Researcher: The target is the transcription regulator PadR N-terminal domain-containing protein from Brevibacterium aurantiacum, with this sequence: MAPRRPNEDEEWLDARIESWVETYKKSMLTPAILALIAEHQPAGIATITDALTQRTGWQITERGLYRNVKRLQDSGFIANTDVNAPRTGAKRKELSLTKIGKEFLAGITDNFIELPDK

The starting design is a 69-residue minibinder: SREKKEEKMRKLEERIERAVKKYKKNPPNPVERGDLRLMAQKLKFFFVVVGVTEKGEELIKEAEEILNQ

Folding the sequences together gives this model.
Amino acid sequence: MAPRRPNEDEEWLDARIESWVETYKKSMLTPAILALIAEHQPAGIATITDALTQRTGWQITERGLYRNVKRLQDSGFIANTDVNAPRTGAKRKELSLTKIGKEFLAGITDNFIELPDK
Amino acid sequence: SREKKEEKMRKLEERIERAVKKYKKNPPNPVERGDLRLMAQKLKFFFVVVGVTEKGEELIKEAEEILNQ
Repeated sequence: MAPRRPNEDEEWLDARIESWVETYKKSMLTPAILALIAEHQPAGIATITDALTQRTGWQITERGLYRNVKRLQDSGFIANTDVNAPRTGAKRKELSLTKIGKEFLAGITDNFIELPDK
Repeated sequence: SREKKEEKMRKLEERIERAVKKYKKNPPNPVERGDLRLMAQKLKFFFVVVGVTEKGEELIKEAEEILNQ
């Protein structure tokens, strides 16, 4: 039996669905970042970026992650402090969740990240 | 709760496993491909909030092989 090959309509539909799945992935970035901060806090942005990439294979740079973190900090979900590195004294930012950030994360992960039933 | 998330993760892994076995025999149509893509992204998210599993990593690899055909 010859392998099935999509026609032009099927290729178009596949592409539209794939684009929608990418939107889902982007919407999950917020809870993923918050979850990793909750696990690693107090943690630098490099630690969070590396953990996200390792677990998901999602491609995000430290600069891209920083922009997402800043937005979440502006919304009151992330606390950010300048600390001196233990060996060098150089300043770096360490991230942690605020109380409301923990509640926001729980609200997303406990209530809205479910598979549909059959 | 963590136990509830772990149960949902196991159920997702089972669903992906059934899908992969089916699609190895019968290539998926666009709707079925979309479902598999979505399940794979959901499992990757569970790797963040629950933890990475060896079975889950294998299932992701198999799903991606199907989706790249």

Where does it sit?

Modeller: Its second helix lies across a largely nonpolar surface that includes the target's Trp20, Tyr24, Met28, Pro31, Ala32 and Leu36. The target's acidic Asp14 and Glu18 flank this surface, as do its Arg55, Thr56 and Trp58. The binder's first helix meets the target's C-terminal stretch, around Thr109 to Glu114. Every structure and binding effect discussed here is predicted by computation, not measured.

Researcher: The first trial is L38R. The binder's Leu38 rests against the target's Trp20 and Tyr24. What does arginine do there?

Modeller: It causes a large predicted loss, and the model cannot place the binder with confidence. Leucine suits two aromatic neighbours, whereas arginine probably pushes a charge into a spot with little water to satisfy it. The starting design remains the current lead.

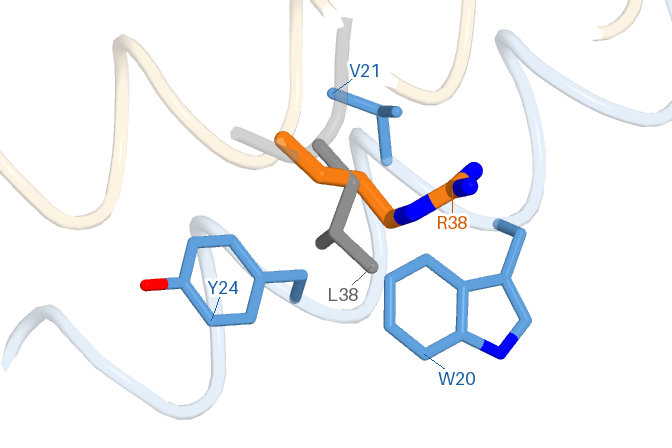
L38R beside the target's Trp20, Val21 and Tyr24, with the old side chain gray, the new one orange and target residues blue. The close-ups each come from a single predicted structure, whose polar contacts are dashed; the text counts only contacts that most of the models share.

Researcher: What about R37H? The binder's Arg37 forms salt bridges with the target's Asp14 and Glu18 and lies against Glu18 and Val21.

Modeller: The prediction is essentially unchanged, and the edit is not kept. Histidine touches only Val21. The salt bridges may add little overall, since exposed charges are already well stabilised by water.

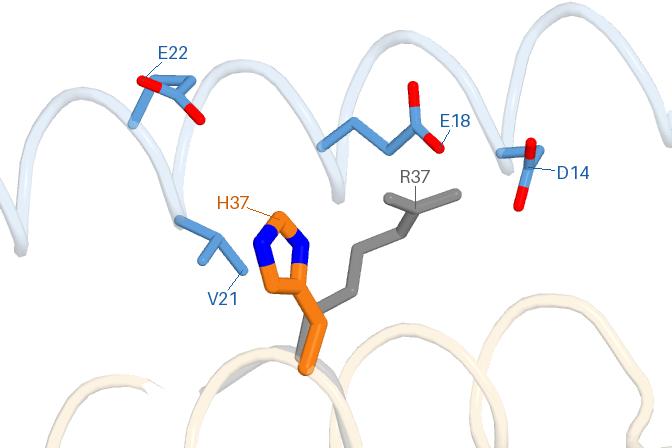
R37H with the target's Asp14, Glu18, Val21 and Glu22.

Researcher: Next come Q41V and V52K together. The binder's Gln41 touches the target's Tyr24 and hydrogen-bonds to Trp58, while its loop residue Val52 leans on the target's Arg55.

Modeller: The pair gives a large predicted gain and becomes the current lead. Val41 gives up the hydrogen bond and sits against the target's Tyr24 and Lys25. Lys52 keeps the Arg55 contact and adds a hydrogen bond to the target's Gln54 backbone. Closer nonpolar packing or the new bond could be responsible, and this trial cannot separate them.

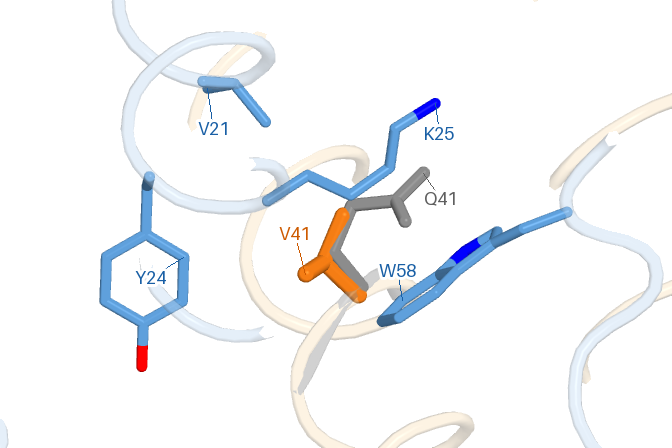
Q41V among the target's Val21, Tyr24, Lys25 and Trp58.

Researcher: And S1E with K8I? The binder's Ser1 grazes the target's Asp110, and its Lys8 lies against the target's Ile113 and Glu114.

Modeller: Predicted binding stays level, so neither is carried forward. Glu1 finds no lasting partner, and Ile8 touches the target's Ile113 and Leu115. One set of peripheral contacts seems to replace another of similar value.

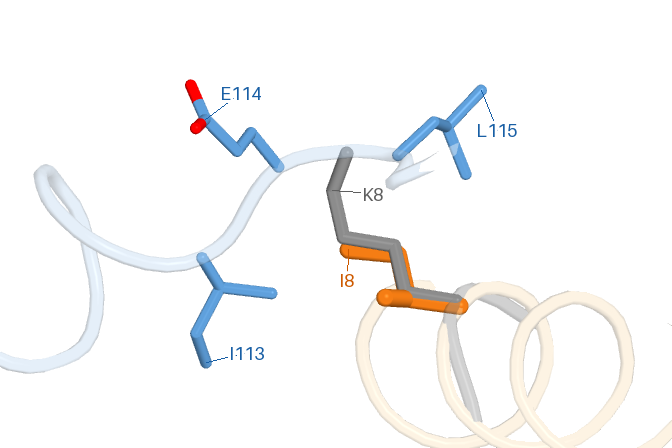
K8I near the target's Ile113, Glu114 and Leu115.

Researcher: K8R changes that same lysine, beside the target's Ile113 and Glu114, while preserving its charge.

Modeller: The model sees no real difference, and Lys8 stays. Arginine rests on Glu114 alone. With lysine, arginine and the isoleucine-containing variant all faring alike, the position appears tolerant.

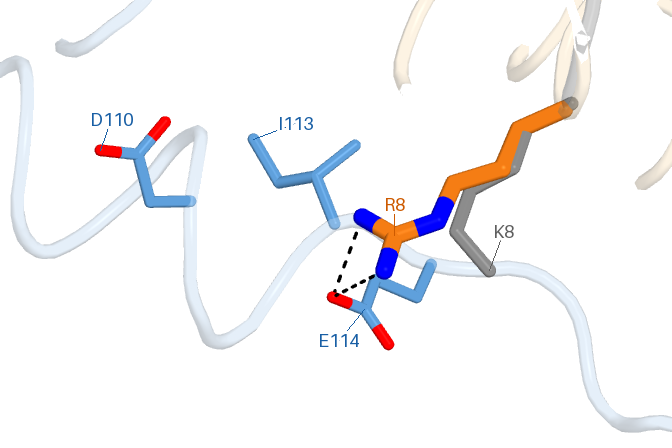
K8R with the target's Asp110, Ile113 and Glu114.

Researcher: How about K4R? The binder's Lys4 only brushes the target's Glu114.

Modeller: There is neither a predicted gain nor a loss, and the current lead stands. Arg4 makes no persistent contact, so the edit probably just exchanges one exposed positive charge for another.

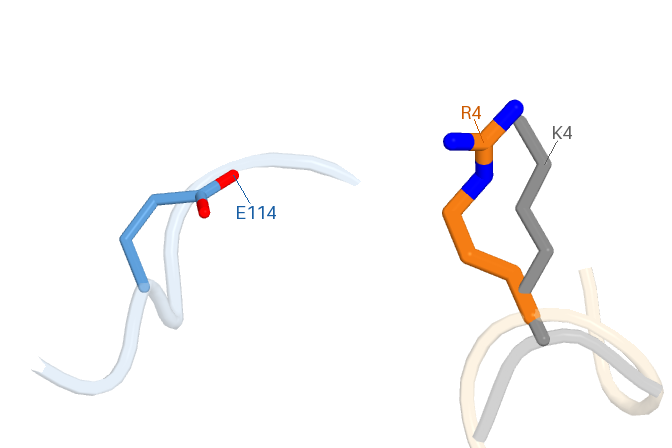
K4R and the target's Glu114.

Researcher: K42D reverses a charge. The binder's Lys42 lies along the target's Tyr24.

Modeller: This design is more likely to bind, by the model, and takes over as the current lead. Asp42 stays against Tyr24 and also hydrogen-bonds to it. A short carboxylate is a good acceptor for a tyrosine hydroxyl, which plausibly explains the improvement.

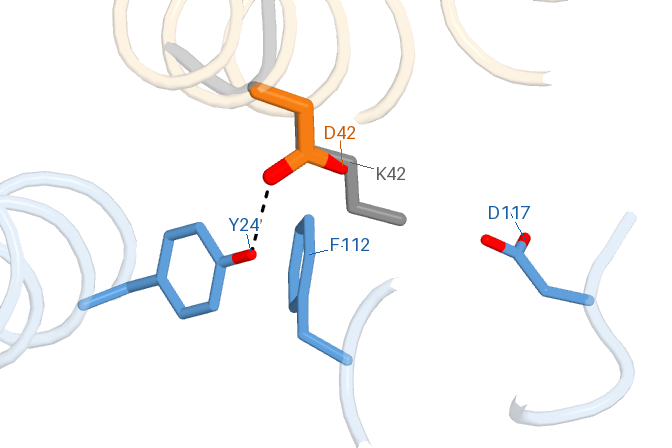
K42D beside the target's Tyr24, Phe112 and Asp117.

Researcher: What happens with K24R? The binder's Lys24, in the first helix, has no regular contact with the target.

Modeller: The predicted effect is neutral, and the edit is dropped. Arg24 is equally detached. Elsewhere the binder's Arg33 settles against the target's Asp14, and its Asp42 against the target's Phe112, with no evident benefit.

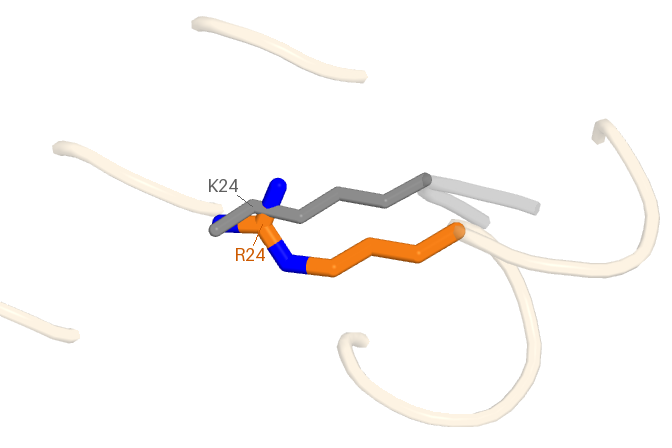
K24R, with no target residue close enough to be drawn.

Researcher: Now V48Y. The binder's Val48 nestles against the target's Ala32 and Leu36, and its backbone hydrogen-bonds to the target's Arg55.

Modeller: The variant is far less likely to bind, by the model, so valine stays. No reliable bound arrangement emerges. The likely cause is size: a recess that fits valine may have no room for a tyrosine ring.

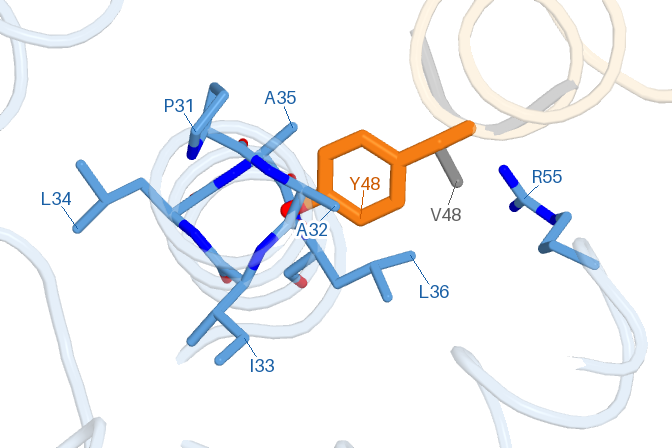
V48Y laid onto the earlier design's pose, with the target's Pro31, Ala32, Ile33, Leu34, Ala35, Leu36 and Arg55.

Researcher: R33N and K44L come together. The binder's Arg33 has a salt bridge to the target's Asp14. Its Lys44 touches the target's Thr56 and Trp58 and hydrogen-bonds to the Thr56 backbone.

Modeller: Together they produce a large predicted loss and are discarded. Asn33 hardly reaches Asp14, and Leu44 keeps the packing but has no side-chain donor for the hydrogen bond. The binder's Arg37 also loses its bridge to Asp14, and its Val41 parts from Trp58. Several anchors go at once, so neither edit can be singled out.

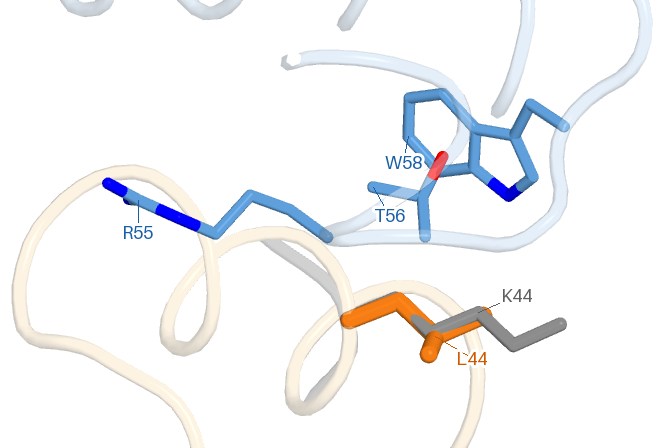
K44L with the target's Arg55, Thr56 and Trp58.

Researcher: V41Q restores the original glutamine while leaving Lys52 in place. The binder's Val41 currently touches the target's Tyr24, Lys25 and Trp58.

Modeller: The predicted loss is large, and Val41 is retained. Glutamine still contacts Tyr24 and Lys25 and regains its hydrogen bond to Trp58. The binder's Arg33 moves against the target's Asp14, but its Lys44 loses the bond to the target's Thr56 backbone. This isolates position 41 and suggests that valine supplied much of the earlier paired gain. Compact nonpolar packing appears to be worth more here than a hydrogen bond.

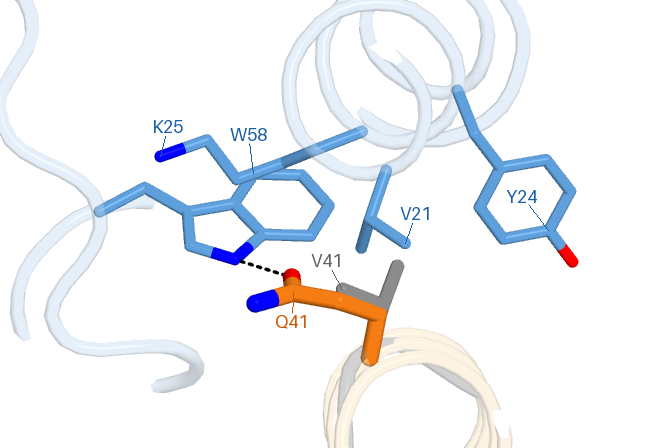
V41Q among the target's Val21, Tyr24, Lys25 and Trp58.

Researcher: What of V31A? The binder's Val31 makes only glancing contact with the target's Ile17.

Modeller: The prediction hardly moves, and the current lead is unchanged. Alanine skims Ile17 too, so valine's extra carbons probably contribute little. A salt bridge appears between the binder's Lys8 and the target's Glu114 without shifting the outcome.

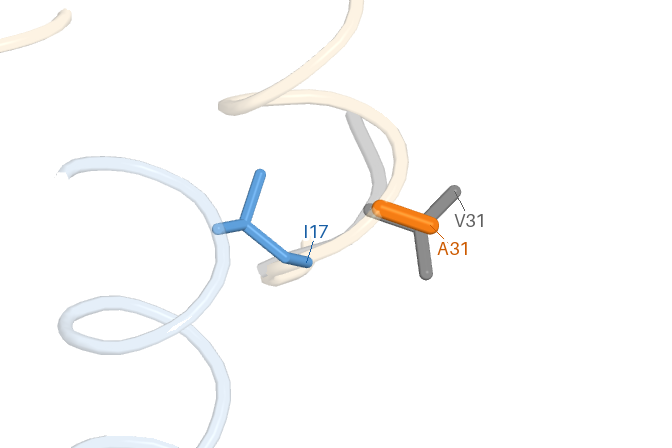
V31A near the target's Ile17.

Researcher: Then K5A. The binder's Lys5 rests on the target's Thr109.

Modeller: That brings a predicted gain, and the variant becomes the current lead. Ala5 sits against the target's Ile113. The binder's Lys4 now touches Ile113 and Glu114 and forms a salt bridge with Glu114. Removing a long side chain may let the first helix settle more snugly, and alanine also favors helical structure.

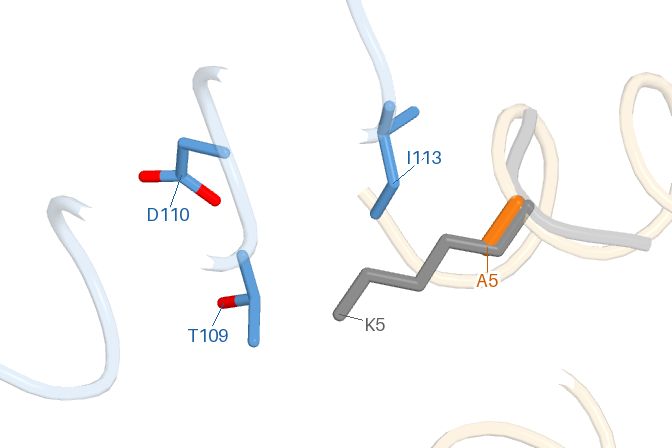
K5A with the target's Thr109, Asp110 and Ile113.

Researcher: How does R15H fare? The binder's Arg15 lies against Lys118, at the target's C-terminus.

Modeller: It is less likely to bind, by the model, so Arg15 stays. Histidine holds no consistent contact with the target. Arginine's reach may matter, or its charge may complement the acidic groups on the target's tail.

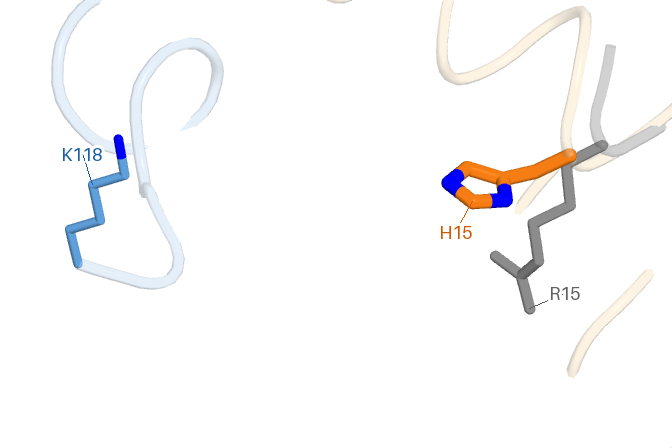
R15H and the target's Lys118.

Researcher: Consider F47I. The binder's Phe47 lies against the target's Arg55 and hydrogen-bonds to it through the backbone.

Modeller: A large predicted loss follows, and the edit is rejected. Isoleucine scarcely meets Arg55, and the hydrogen bond disappears. The binder's Lys4 also lets go of the target's Ile113 and Glu114, although its Ser1 gains a backbone hydrogen bond to the target's Asp110. A flat aromatic ring probably supports arginine in a way that a branched aliphatic side chain cannot.

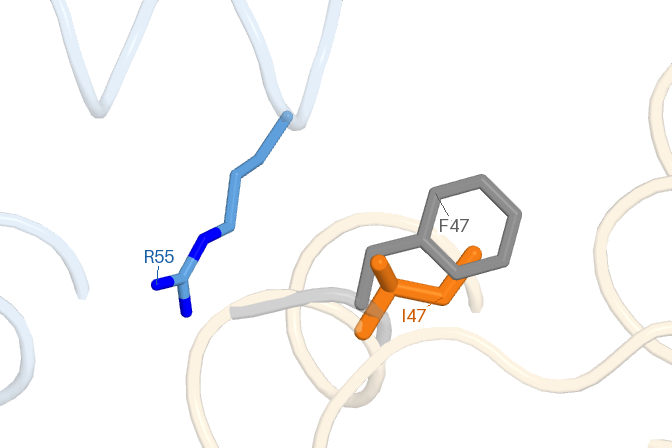
F47I beside the target's Arg55.

Researcher: F46I makes the same substitution next door, where the binder's Phe46 touches the target's Phe112.

Modeller: The result is a predicted loss, smaller than at position 47, and Phe46 remains. Isoleucine still meets Phe112, as does the binder's Lys8 now. However, the binder's Phe47 no longer rests on the target's Arg55, nor its Lys4 on the target's Ile113. The ring may help seat the binder so that those contacts can form.

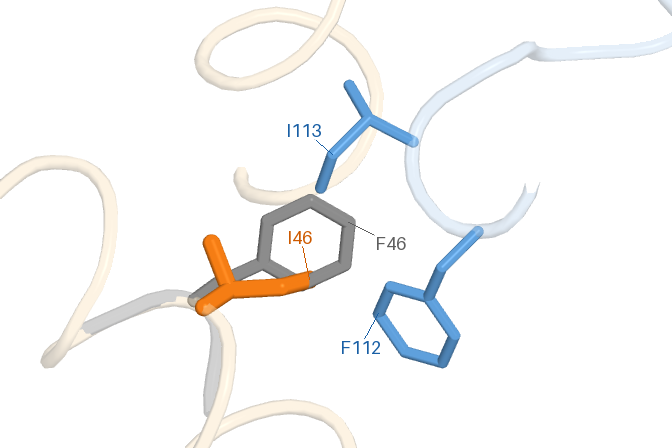
F46I with the target's Phe112 and Ile113.

Researcher: And R15F, which puts an aromatic ring where the binder's Arg15 meets the target's Lys118?

Modeller: By the model, this variant is much less likely to bind, and it is set aside. Phe15 contacts the target's Leu115 and Pro116, and the binder's Lys8 hydrogen-bonds to the target's Phe112 backbone. Meanwhile the binder's Lys4 loses its contacts with Ile113 and Glu114, including the salt bridge. The ring may draw the tail into a poorer arrangement. Since histidine also falls short, a long, positive side chain seems preferred.

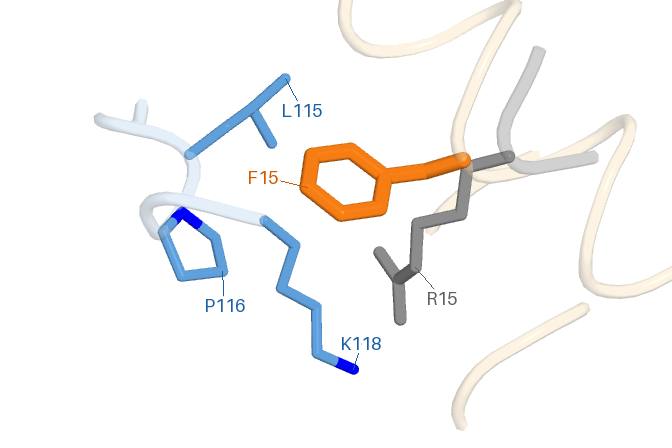
R15F near the target's Leu115, Pro116 and Lys118.

Researcher: Which design comes out best overall?

Modeller: The one carrying K5A, Q41V, K42D and V52K, which shows a large predicted gain over the start and a confidently modelled interface. Its sequence is: SREKAEEKMRKLEERIERAVKKYKKNPPNPVERGDLRLMAVDLKFFFVVVGKTEKGEELIKEAEEILNQ

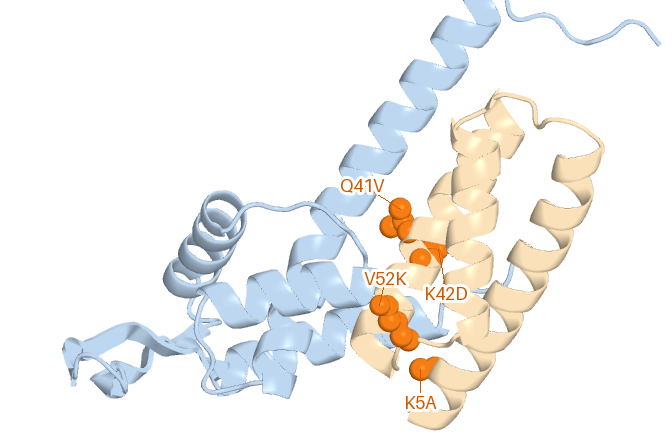
The whole final complex, with the target pale blue, the binder pale orange and side chains that differ from the start as orange spheres.

Researcher: So what does this target want from a binder?

Modeller: The predictions favor a second helix with closely fitted nonpolar side chains. That means leucine at binder position 38 against the target's Trp20 and Tyr24, valine at 41 between Tyr24, Lys25 and Trp58, and a small residue such as valine at 48 against Ala32 and Leu36. Aromatic rings are favored at binder positions 46 and 47, facing the target's Phe112 and Arg55. The binder's Phe45 also sits centrally, on the target's Met28, Pro31 and Ala32, though no trial varies it.

Around that core, the model prefers aspartate at binder position 42 as an acceptor for the target's Tyr24, alanine at 5 and arginine at 15. The binder's Arg33, Lys44 and Lys52 make polar contacts that look worth keeping, but none is tested alone. Binder positions 4, 8, 24, 31 and 37 tolerate the substitutions tried.

The predictions argue against arginine at 38, glutamine at 41, a bulky ring at 48, isoleucine at 46 or 47, histidine or phenylalanine at 15, and removing Arg33 and Lys44 together.